The target was a CBS domain-containing protein from Sphingomonadaceae, possibly a single domain of it, with the sequence: MKASDIMTLGAATTTATTSLAAAIKCMSDHRISALPVLDEEGHLQGIVTEGDFFRQDLGPFRLDALVGIGAEERERSLASMTVAEIMSRQPITVDGGESLQEAIAIMEGRRVKRLPVTSDGKLVGLLSRADILRALIAD

The starting design was a 79-residue minibinder: GPRFNEDTIEYNAKRALEYYEAGKVERAKRIVRRLKRAALRTAANPEQREERLEEVREELKERFKDDPEALEMFLKLLQ

Modelled complex:
């Protein structure tokens, strides 16, 4: 059984030049906590997560500052910042042909909840813990 | 951001063909059903839904062009 046999298809994605405002809206609208970041050719450039907004080294109070200003000023600030500024640039991934056992080992050893699934560097799906558990009970 | 893209469709249609040629017909069918489900789940409206299903149909037509009987079987799964 391979990662590509059980992965989720049609995962929401974003681009490096997408504003932080748009990325937040995308995660909220789709009820997801992570967005693979793709270039124009579909190659995976990174991943942005809800946690990245809280882990900013330049200012752990960055969100605090945005909360303390008016809504219009906050919207402009989030619109002027991009996904590239906070994304993880070397996301942990798995090739579509990789075994499910190896994918589990990566998730456990690297302590990640999801693995972007790639083929020749292009995103072809997203493997989650839920996908793996669902596969255990599939016919 | 979009989600159900041509890279995903192409990759999975190739895998469906590989399973079919290996005699694993039910696995190939499962892949096509998953493509349908993803196309339906990710579409914002009925018009986009048909566009996404058409993209899947076109890729299946290309991959299975030399086997009309198999193609008909897989296209039925998208109905």
């Amino acid at each position: 059984m391979k990662a590509s046999d059980i992965m989720t298809l049609g995962a929401a994605t974003t681009t490096a030049t997408t504003s932080l405002a748009a990325a937040i809206k995308c995660m909220s609208d789709h009820r997801i906590s992570a967005l693979p970041v793709l270039d124009e050719e579909g190659h995976l450039q990174g991943i942005v997560t809800e946690g990245d907004f809280f882990r900013q080294d330049l200012g752990p109070f960055r969100l605090d500052a945005l909360v303390g200003i008016g809504a219009e000023e906050r919207e402009r600030s989030l619109a002027s910042m991009t996904v590239a500024e906070i994304m993880s640039r070397q996301p942990i991934t798995v090739d579509g042909g990789e075994s499910l056992q190896e994918a589990i080992a990566i998730m456990e050893g690297r302590r990640v909840k999801r693995l972007p699934v790639t083929s020749d560097g292009k995103l072809v799906g997203l493997l989650s813990r839920a996908d793996i558990l669902r596969a255990l009970i599939a016919d | 951001g979009p989600r159900f893209n041509e890279d995903t469709i192409e990759y999975n249609a190739k895998r469906a063909l590989e399973y079919y040629e290996a005699g694993k017909v039910e696995r190939a069918k499962r892949i096509v059903r998953r493509l349908k489900r993803a196309a339906l789940r990710t579409a914002a409206n009925p018009e986009q839904r048909e566009e996404r299903l058409e993209e899947v149909r076109e890729e299946l037509k290309e991959r299975f062009k030399d086997d009309p009987e198999a193609l008909e079987m897989f296209l039925k799964l998208l109905q």

The site centred on the target's N-terminal region, where a short helix bearing Ser4 and Asp5 led through a loop containing Leu9 into a strand running from Gly10 to Thr13. Target Ser119, Lys122 and Val124 lay alongside. The binder met this surface with a short N-terminal strand and its first two helices.

All structures and outcomes here were computed rather than measured, and real binding may differ. Each mutant was built on and compared with the reference, the best design up to that point, and its substitutions were carried forward only if it became the new reference.

The first mutant, T8Y, was predicted to bind far worse than the starting design. Thr8, in the binder's first helix, had packed against target Leu9. With tyrosine there, the binder could no longer be placed on the target with confidence, which suggested that the ring was too large for the space.

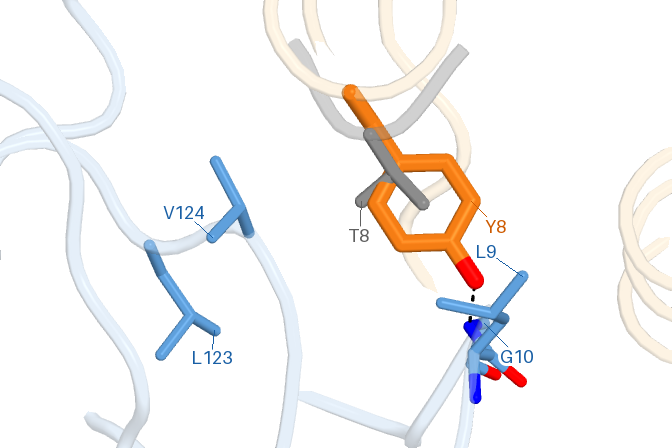
T8Y with target Leu9, Gly10, Leu123 and Val124; in close-ups the old side chain is gray, the new one orange and the target's residues blue. The close-ups each come from a single predicted structure, whose polar contacts are dashed; only those that persist from model to model count as bonds in the text.

With Y11R, predicted binding was much weaker. Binder Tyr11 had reached from the first helix to target Ser4, Met7, Ser119 and Val124, bridging separate stretches of the chain. The mutant gave no reliable complex. A flexible, charged side chain was probably a poor replacement for a flat ring on this partly nonpolar patch.

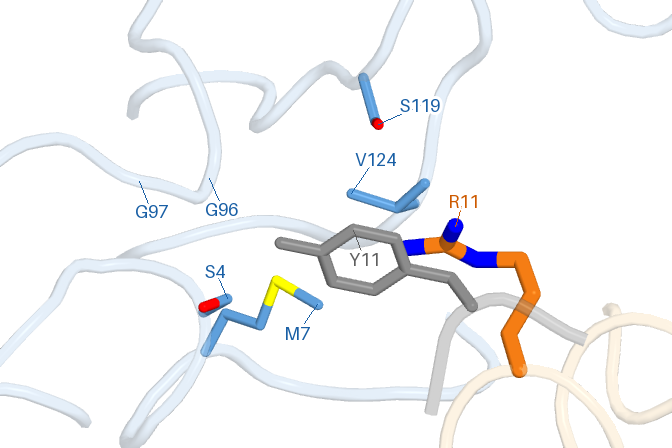
Y11R among target Ser4, Met7, Ser119 and Val124.

R34M, in the second helix, was predicted to be helpful, and this mutant became the reference. Binder Arg34 had hydrogen-bonded to the backbone of target Asp5 and Met7 and rested on Ile6. Methionine lay against target Leu9 instead, a natural partner for a nonpolar side chain. The binder's strand also engaged more closely: Gly1 formed a backbone hydrogen bond with target Thr13, while Arg3 paired with the backbone of target Gly10 and touched Leu38. Binder Asp7 stopped packing against target Lys122. The gain may therefore have reflected a small shift of the whole binder as well as the methionine's own contact.

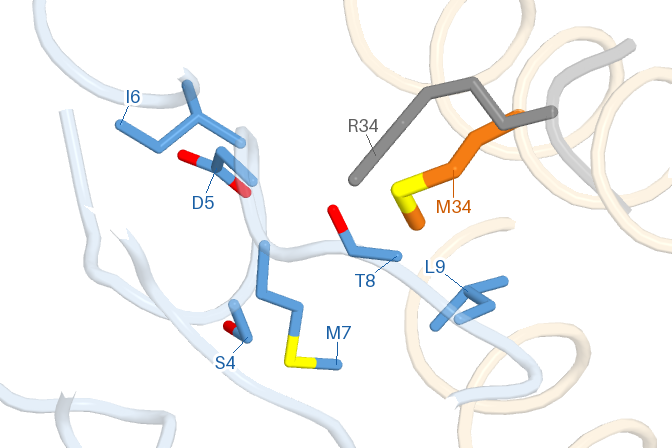
R34M beside the target segment from Ser4 to Leu9.

The R3Y mutant was predicted to bind better and replaced the reference. Like the arginine, binder Tyr3 hydrogen-bonded through its backbone to target Ala11 and packed against Thr13 and Leu38. It gave up the backbone bond to target Gly10 but reached Leu123, and elsewhere binder Arg30 gained a hydrogen bond to the backbone of target Asp5. The broad aromatic ring plausibly covered the leucines better than the slender arginine had.

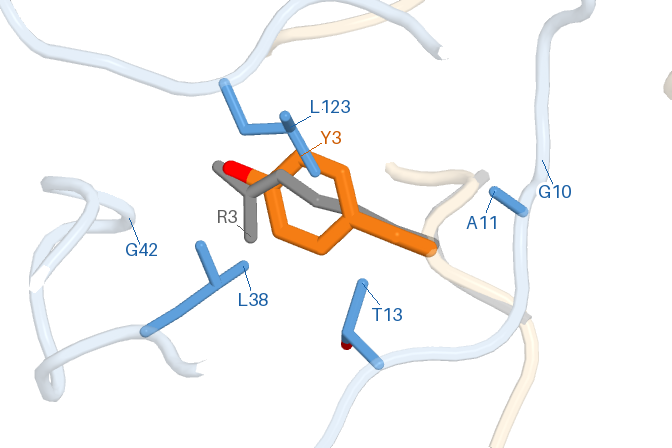
R3Y with target Gly10, Ala11, Thr13, Leu38 and Leu123.

T8I strengthened predicted binding and was carried forward. Binder Ile8 kept the contact with target Leu9 and added Val124. Binder Phe4 also settled against Leu9, although the new hydrogen bond from Arg30 disappeared. Isoleucine branches at the beta carbon as threonine does, but it is a little longer and wholly nonpolar. It apparently filled a hydrophobic gap that could not accommodate tyrosine.

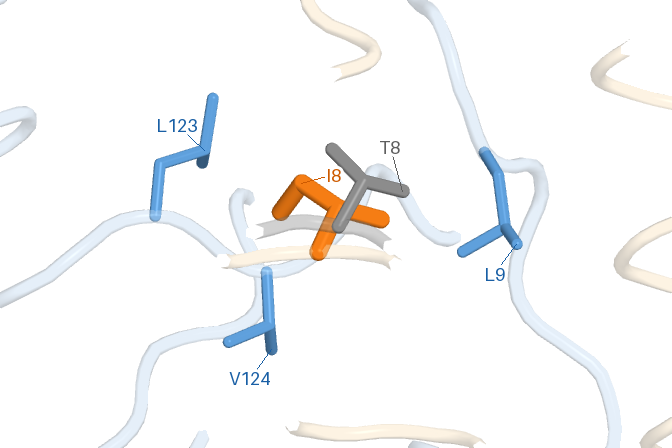
T8I near target Leu9, Leu123 and Val124.

A22Q was predicted to be harmless but brought no gain, so the reference stood. Neither alanine nor glutamine at this position in the binder's first helix made a lasting contact with the target.

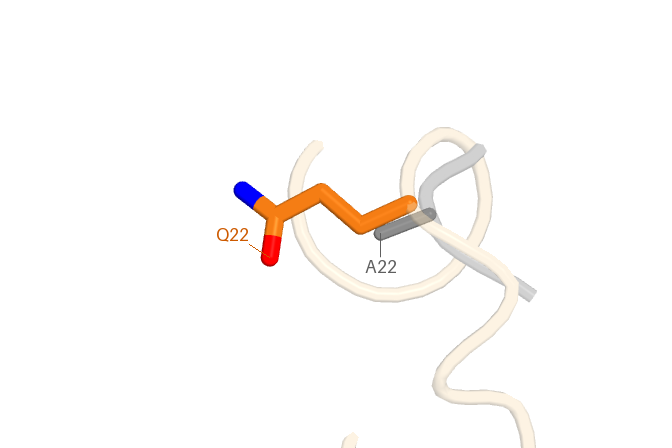
A22Q, with no target residue near enough to be drawn.

Predicted binding was about the same with E51R. The substitution reversed a charge in the binder's third helix, but neither side chain engaged the target, and it was not retained.

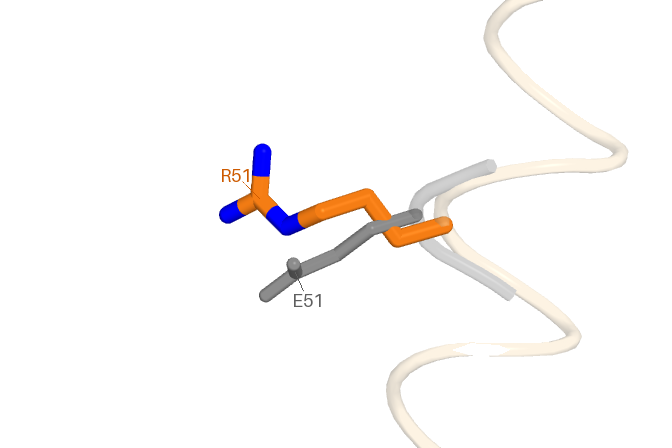
E51R, with no target residue within drawing range.

I8W was predicted to be very harmful. Binder Ile8 had fitted against target Leu9 and Val124, whereas tryptophan left the complex without a dependable arrangement. Together with T8Y, this pointed to a size limit at position 8 that hydrophobicity could not overcome.

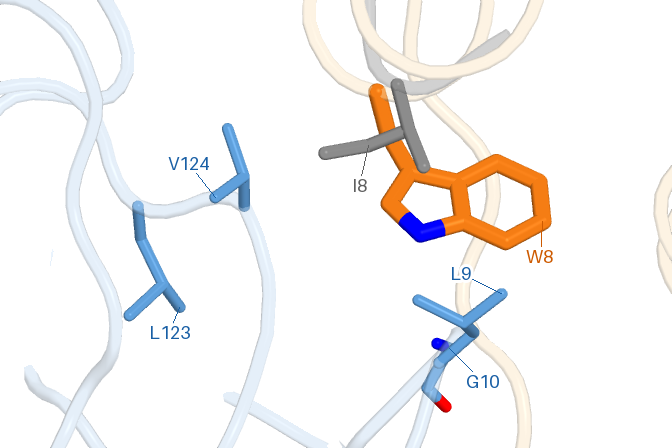
I8W with target Leu9, Gly10, Leu123 and Val124.

A mutant combining P2L, R15N, L71A and E72K was predicted to bind better and became the reference. In the binder's strand, Pro2 had only grazed target Gly10 to Ala12, whereas Leu2 packed against target Ala12 and His30. In the first helix, Arg15 had packed against and hydrogen-bonded to target Ser4 and formed a salt bridge with Asp5; Asn15 merely brushed Ser4. Binder Tyr11 gained packing against target Met7 relative to the reference. Positions 71 and 72, in the fourth helix, had no steady target contact before or after. The leucine offered a plausible explanation, but no substitution was tested alone, so none could be credited. The polar contacts of Arg15 were at least dispensable in this combination.

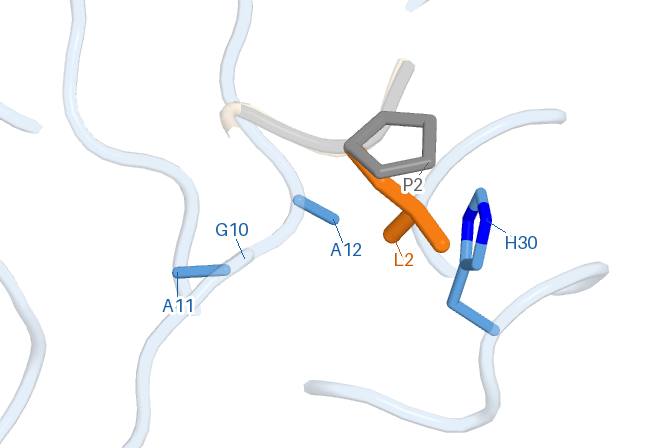
P2L beside target Gly10, Ala11, Ala12 and His30.

Together, G1Y, Y3F, Y19F and R41E made predicted binding much weaker, and no trustworthy complex emerged. In the reference, binder Gly1 and Tyr3 had paired with the target strand, Tyr19 had hydrogen-bonded to target Asp5, and Arg41 had bonded to the backbone of target Leu9 and Gly10. Phenylalanine lacks tyrosine's hydroxyl, glutamate cannot donate hydrogen bonds as arginine does, and tyrosine added bulk at position 1. Any of these changes might have contributed.

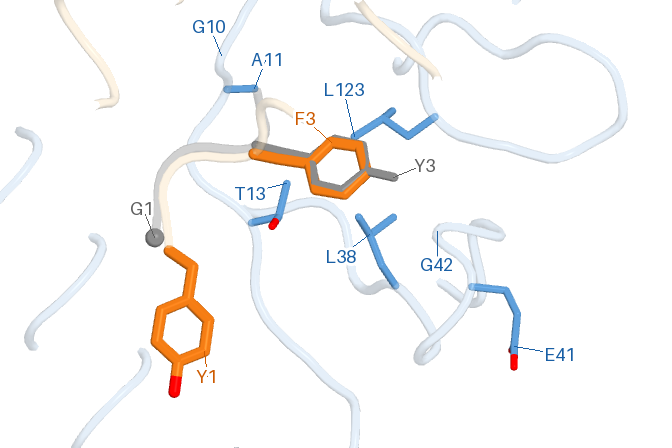
Y3F and G1Y with target Gly10, Ala11, Thr13, Leu38, Glu41 and Leu123.

Q48E left predicted binding essentially unchanged and was not kept. It added a negative charge to the binder's third helix, at a position where neither residue had a consistent partner on the target.

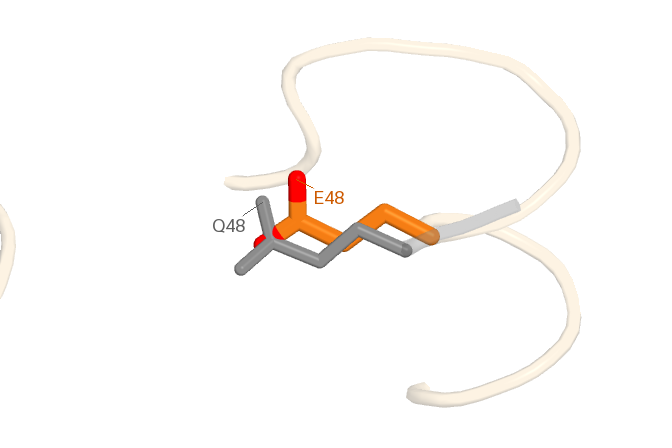
Q48E, with no target residue close enough to show.

The mutant carrying G1K, L2E, Y19R and I31Q was predicted to bind far worse. It placed charges on the binder's strand, where Gly1 had bonded to target Thr13 and Leu2 had covered Ala12 and His30. It also replaced binder Tyr19, which had packed against and hydrogen-bonded to target Asp5, and Ile31, which had lightly touched the same residue. Arginine might seem a good partner for that aspartate, but the binder's placement was too uncertain to reveal new contacts or single out a cause.

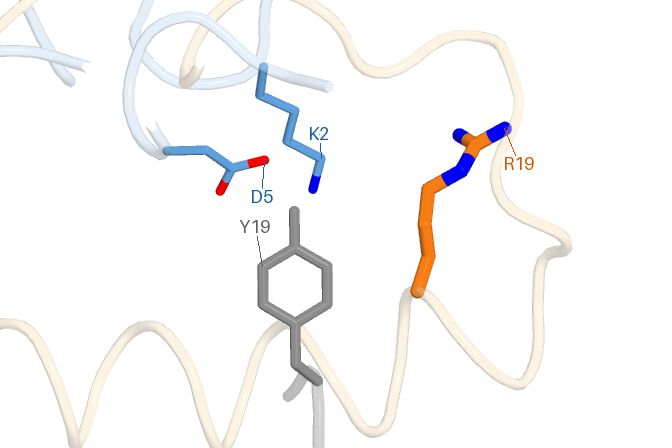
Y19R near target Lys2 and Asp5, with the mutant laid onto the pose of the reference.

Y3R, I8F, N12I and A38V were jointly predicted to be very harmful, leaving no well-defined binding mode. Y3R reversed an earlier gain by removing the ring that lay on target Thr13, Leu38 and Leu123. The other substitutions all added bulk or branching at binder positions that had packed against target Leu9. Crowding was a reasonable inference, given the other aromatic residues tried at position 8, although the effects could not be separated.

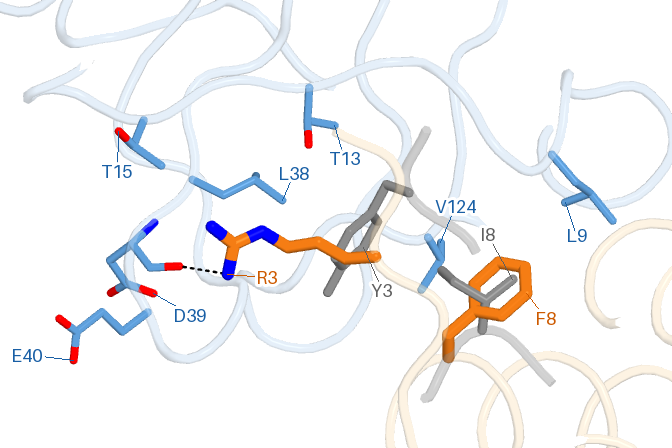
Y3R and I8F with target Leu9, Thr13, Leu38 and Val124.

Y11F weakened predicted binding. Binder Phe11 packed against the same target residues as the tyrosine had, namely Ser4, Met7, Ser119 and Val124, so the contacts did not explain the loss. Taken with Y11R, the result suggested that both the ring and its hydroxyl mattered.

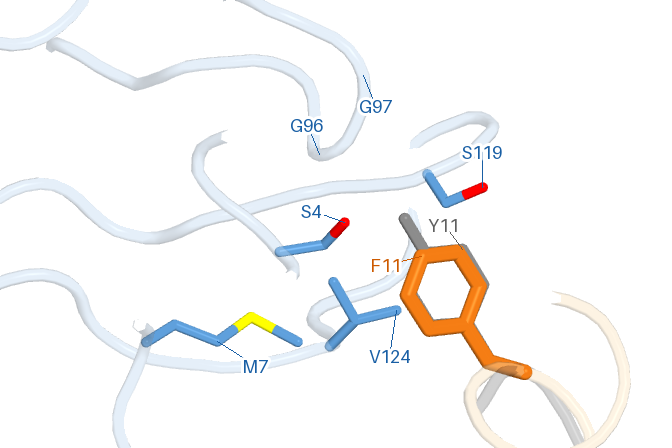
Y11F among target Ser4, Met7, Gly96, Gly97, Ser119 and Val124.

The F4M mutant was predicted to bind worse. Phe4, in the loop after the binder's strand, had leaned on target Leu9, whereas methionine made only a glancing contact with Gly10. The rigid ring presumably covered the leucine more effectively than a narrow, flexible chain could.

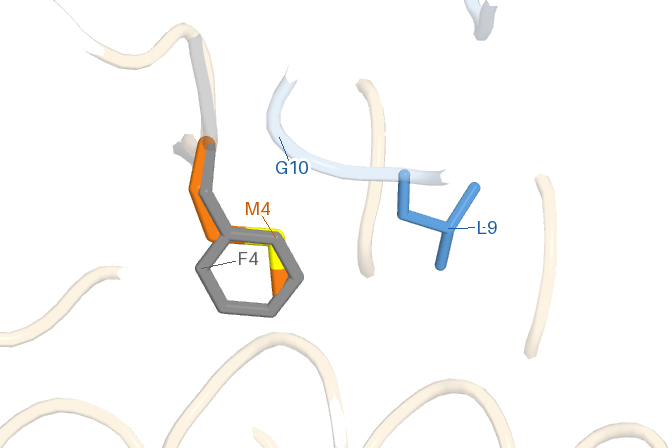
F4M beside target Leu9 and Gly10.

A22Q, tried again on the current reference, was predicted to be neutral. Binder position 22 still had no stable contact with the target, and alanine stayed.

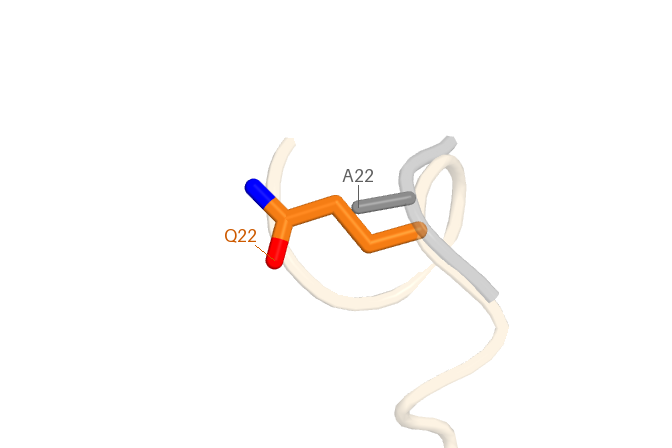
A22Q in the binder's first helix, with no target residue near enough to appear.

M34A was predicted to be harmful. Binder Met34 had packed against target Leu9, which the alanine scarcely reached, and binder Ile8 lost its own contact with that leucine. Position 34 thus seemed to need length as well as nonpolar character, perhaps to hold the surrounding cluster together.

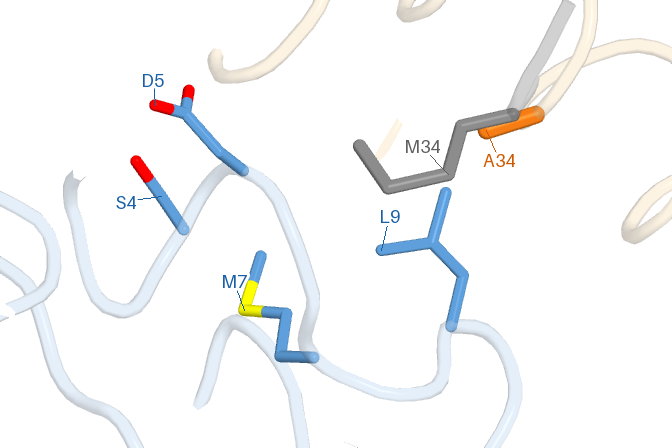
M34A with target Ser4, Asp5, Met7 and Leu9.

With L2K, Y3L, N15S and R41Y, predicted binding was much weaker. Binder Lys2 only skimmed target Ala12 and His30, where leucine had packed. Binder Leu3 kept the backbone bond to target Ala11, added one to Gly10 and still met Leu38 and Leu123, but lost Thr13. Ser15, like the asparagine before it, hardly touched the target. Binder Tyr41 did not reproduce the arginine's hydrogen bonds to the backbone of target Leu9 and Gly10. Elsewhere, binder Tyr19 gained contact with target Lys2, and Tyr11 lost its packing against target Met7. The losses along the target strand offered a likely, though shared, explanation.

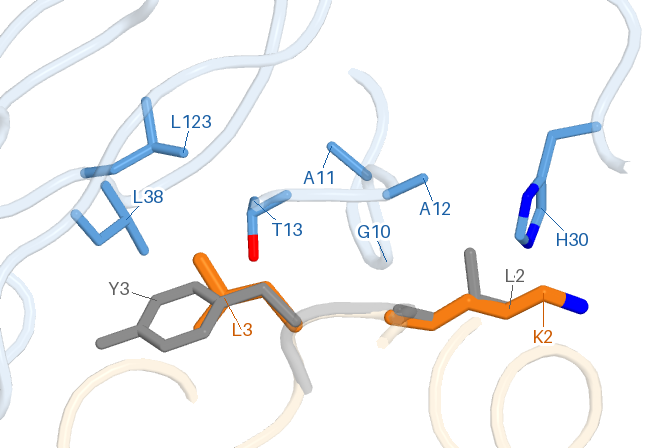
Y3L and L2K with target Gly10 to Thr13, His30, Leu38 and Leu123.

N12T was predicted to bind about as well as the reference and was not adopted. Binder Asn12 had packed against target Leu9, which threonine touched only faintly. New contacts of binder Phe4 with target Gly10 and of binder Ile31 with target Asp5 may have compensated.

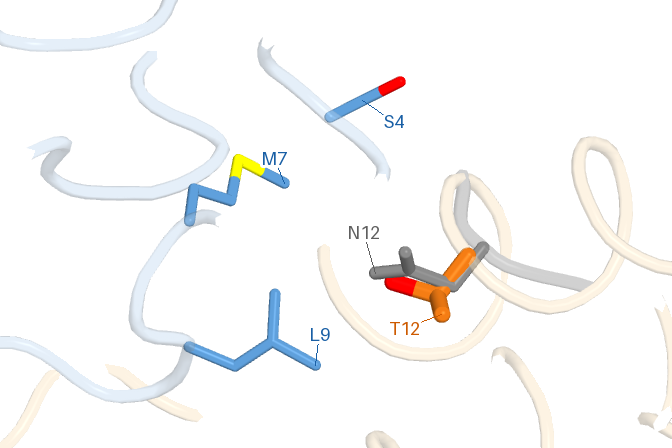
N12T near target Ser4, Met7 and Leu9.

The best design overall carried P2L, R3Y, T8I, R15N, R34M, L71A and E72K. It was predicted to bind far better than the starting design, with a confidently modelled interface. Its sequence was: GLYFNEDIIEYNAKNALEYYEAGKVERAKRIVRMLKRAALRTAANPEQREERLEEVREELKERFKDDPEAAKMFLKLLQ

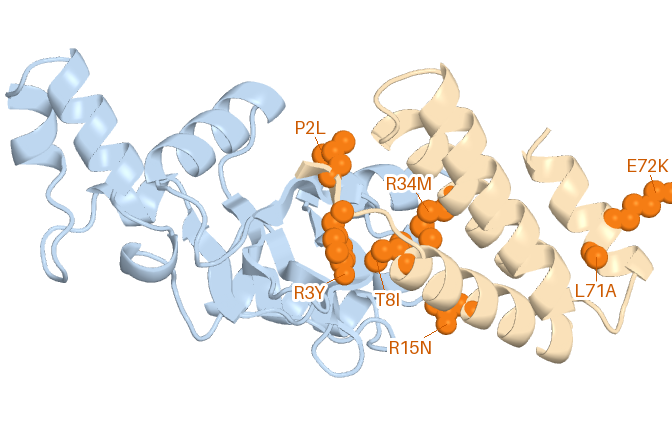
The whole final complex, with the target in pale blue, the binder in pale orange and the side chains that differ from the start as orange spheres.

The predictions favored a binder that enclosed target Leu9 in closely fitted, mostly nonpolar side chains: an aromatic ring at binder position 4, a medium-sized branched residue such as isoleucine at 8, and the long chain of methionine at 34, with Asn12 and Ala38 completing the cluster. They also favored a short strand paired with target Ala11 and Thr13, presenting tyrosine at position 3 to target Leu38 and Leu123 and, less certainly, leucine at position 2 to target Ala12 and His30. At binder position 11, tyrosine was preferred for spanning target Ser4, Met7, Ser119 and Val124. The best design kept polar links from Asp7 to target Lys122, from Tyr19 to target Asp5 and from Arg41 to the target backbone, although none was tested in isolation.

The predictions argued against aromatic bulk at binder position 8, replacing Tyr11 even with phenylalanine, and thinning the cover over Leu9 at positions 4 and 34. Combinations that introduced charges into the binder's strand also fared poorly, while single substitutions away from the interface made little difference.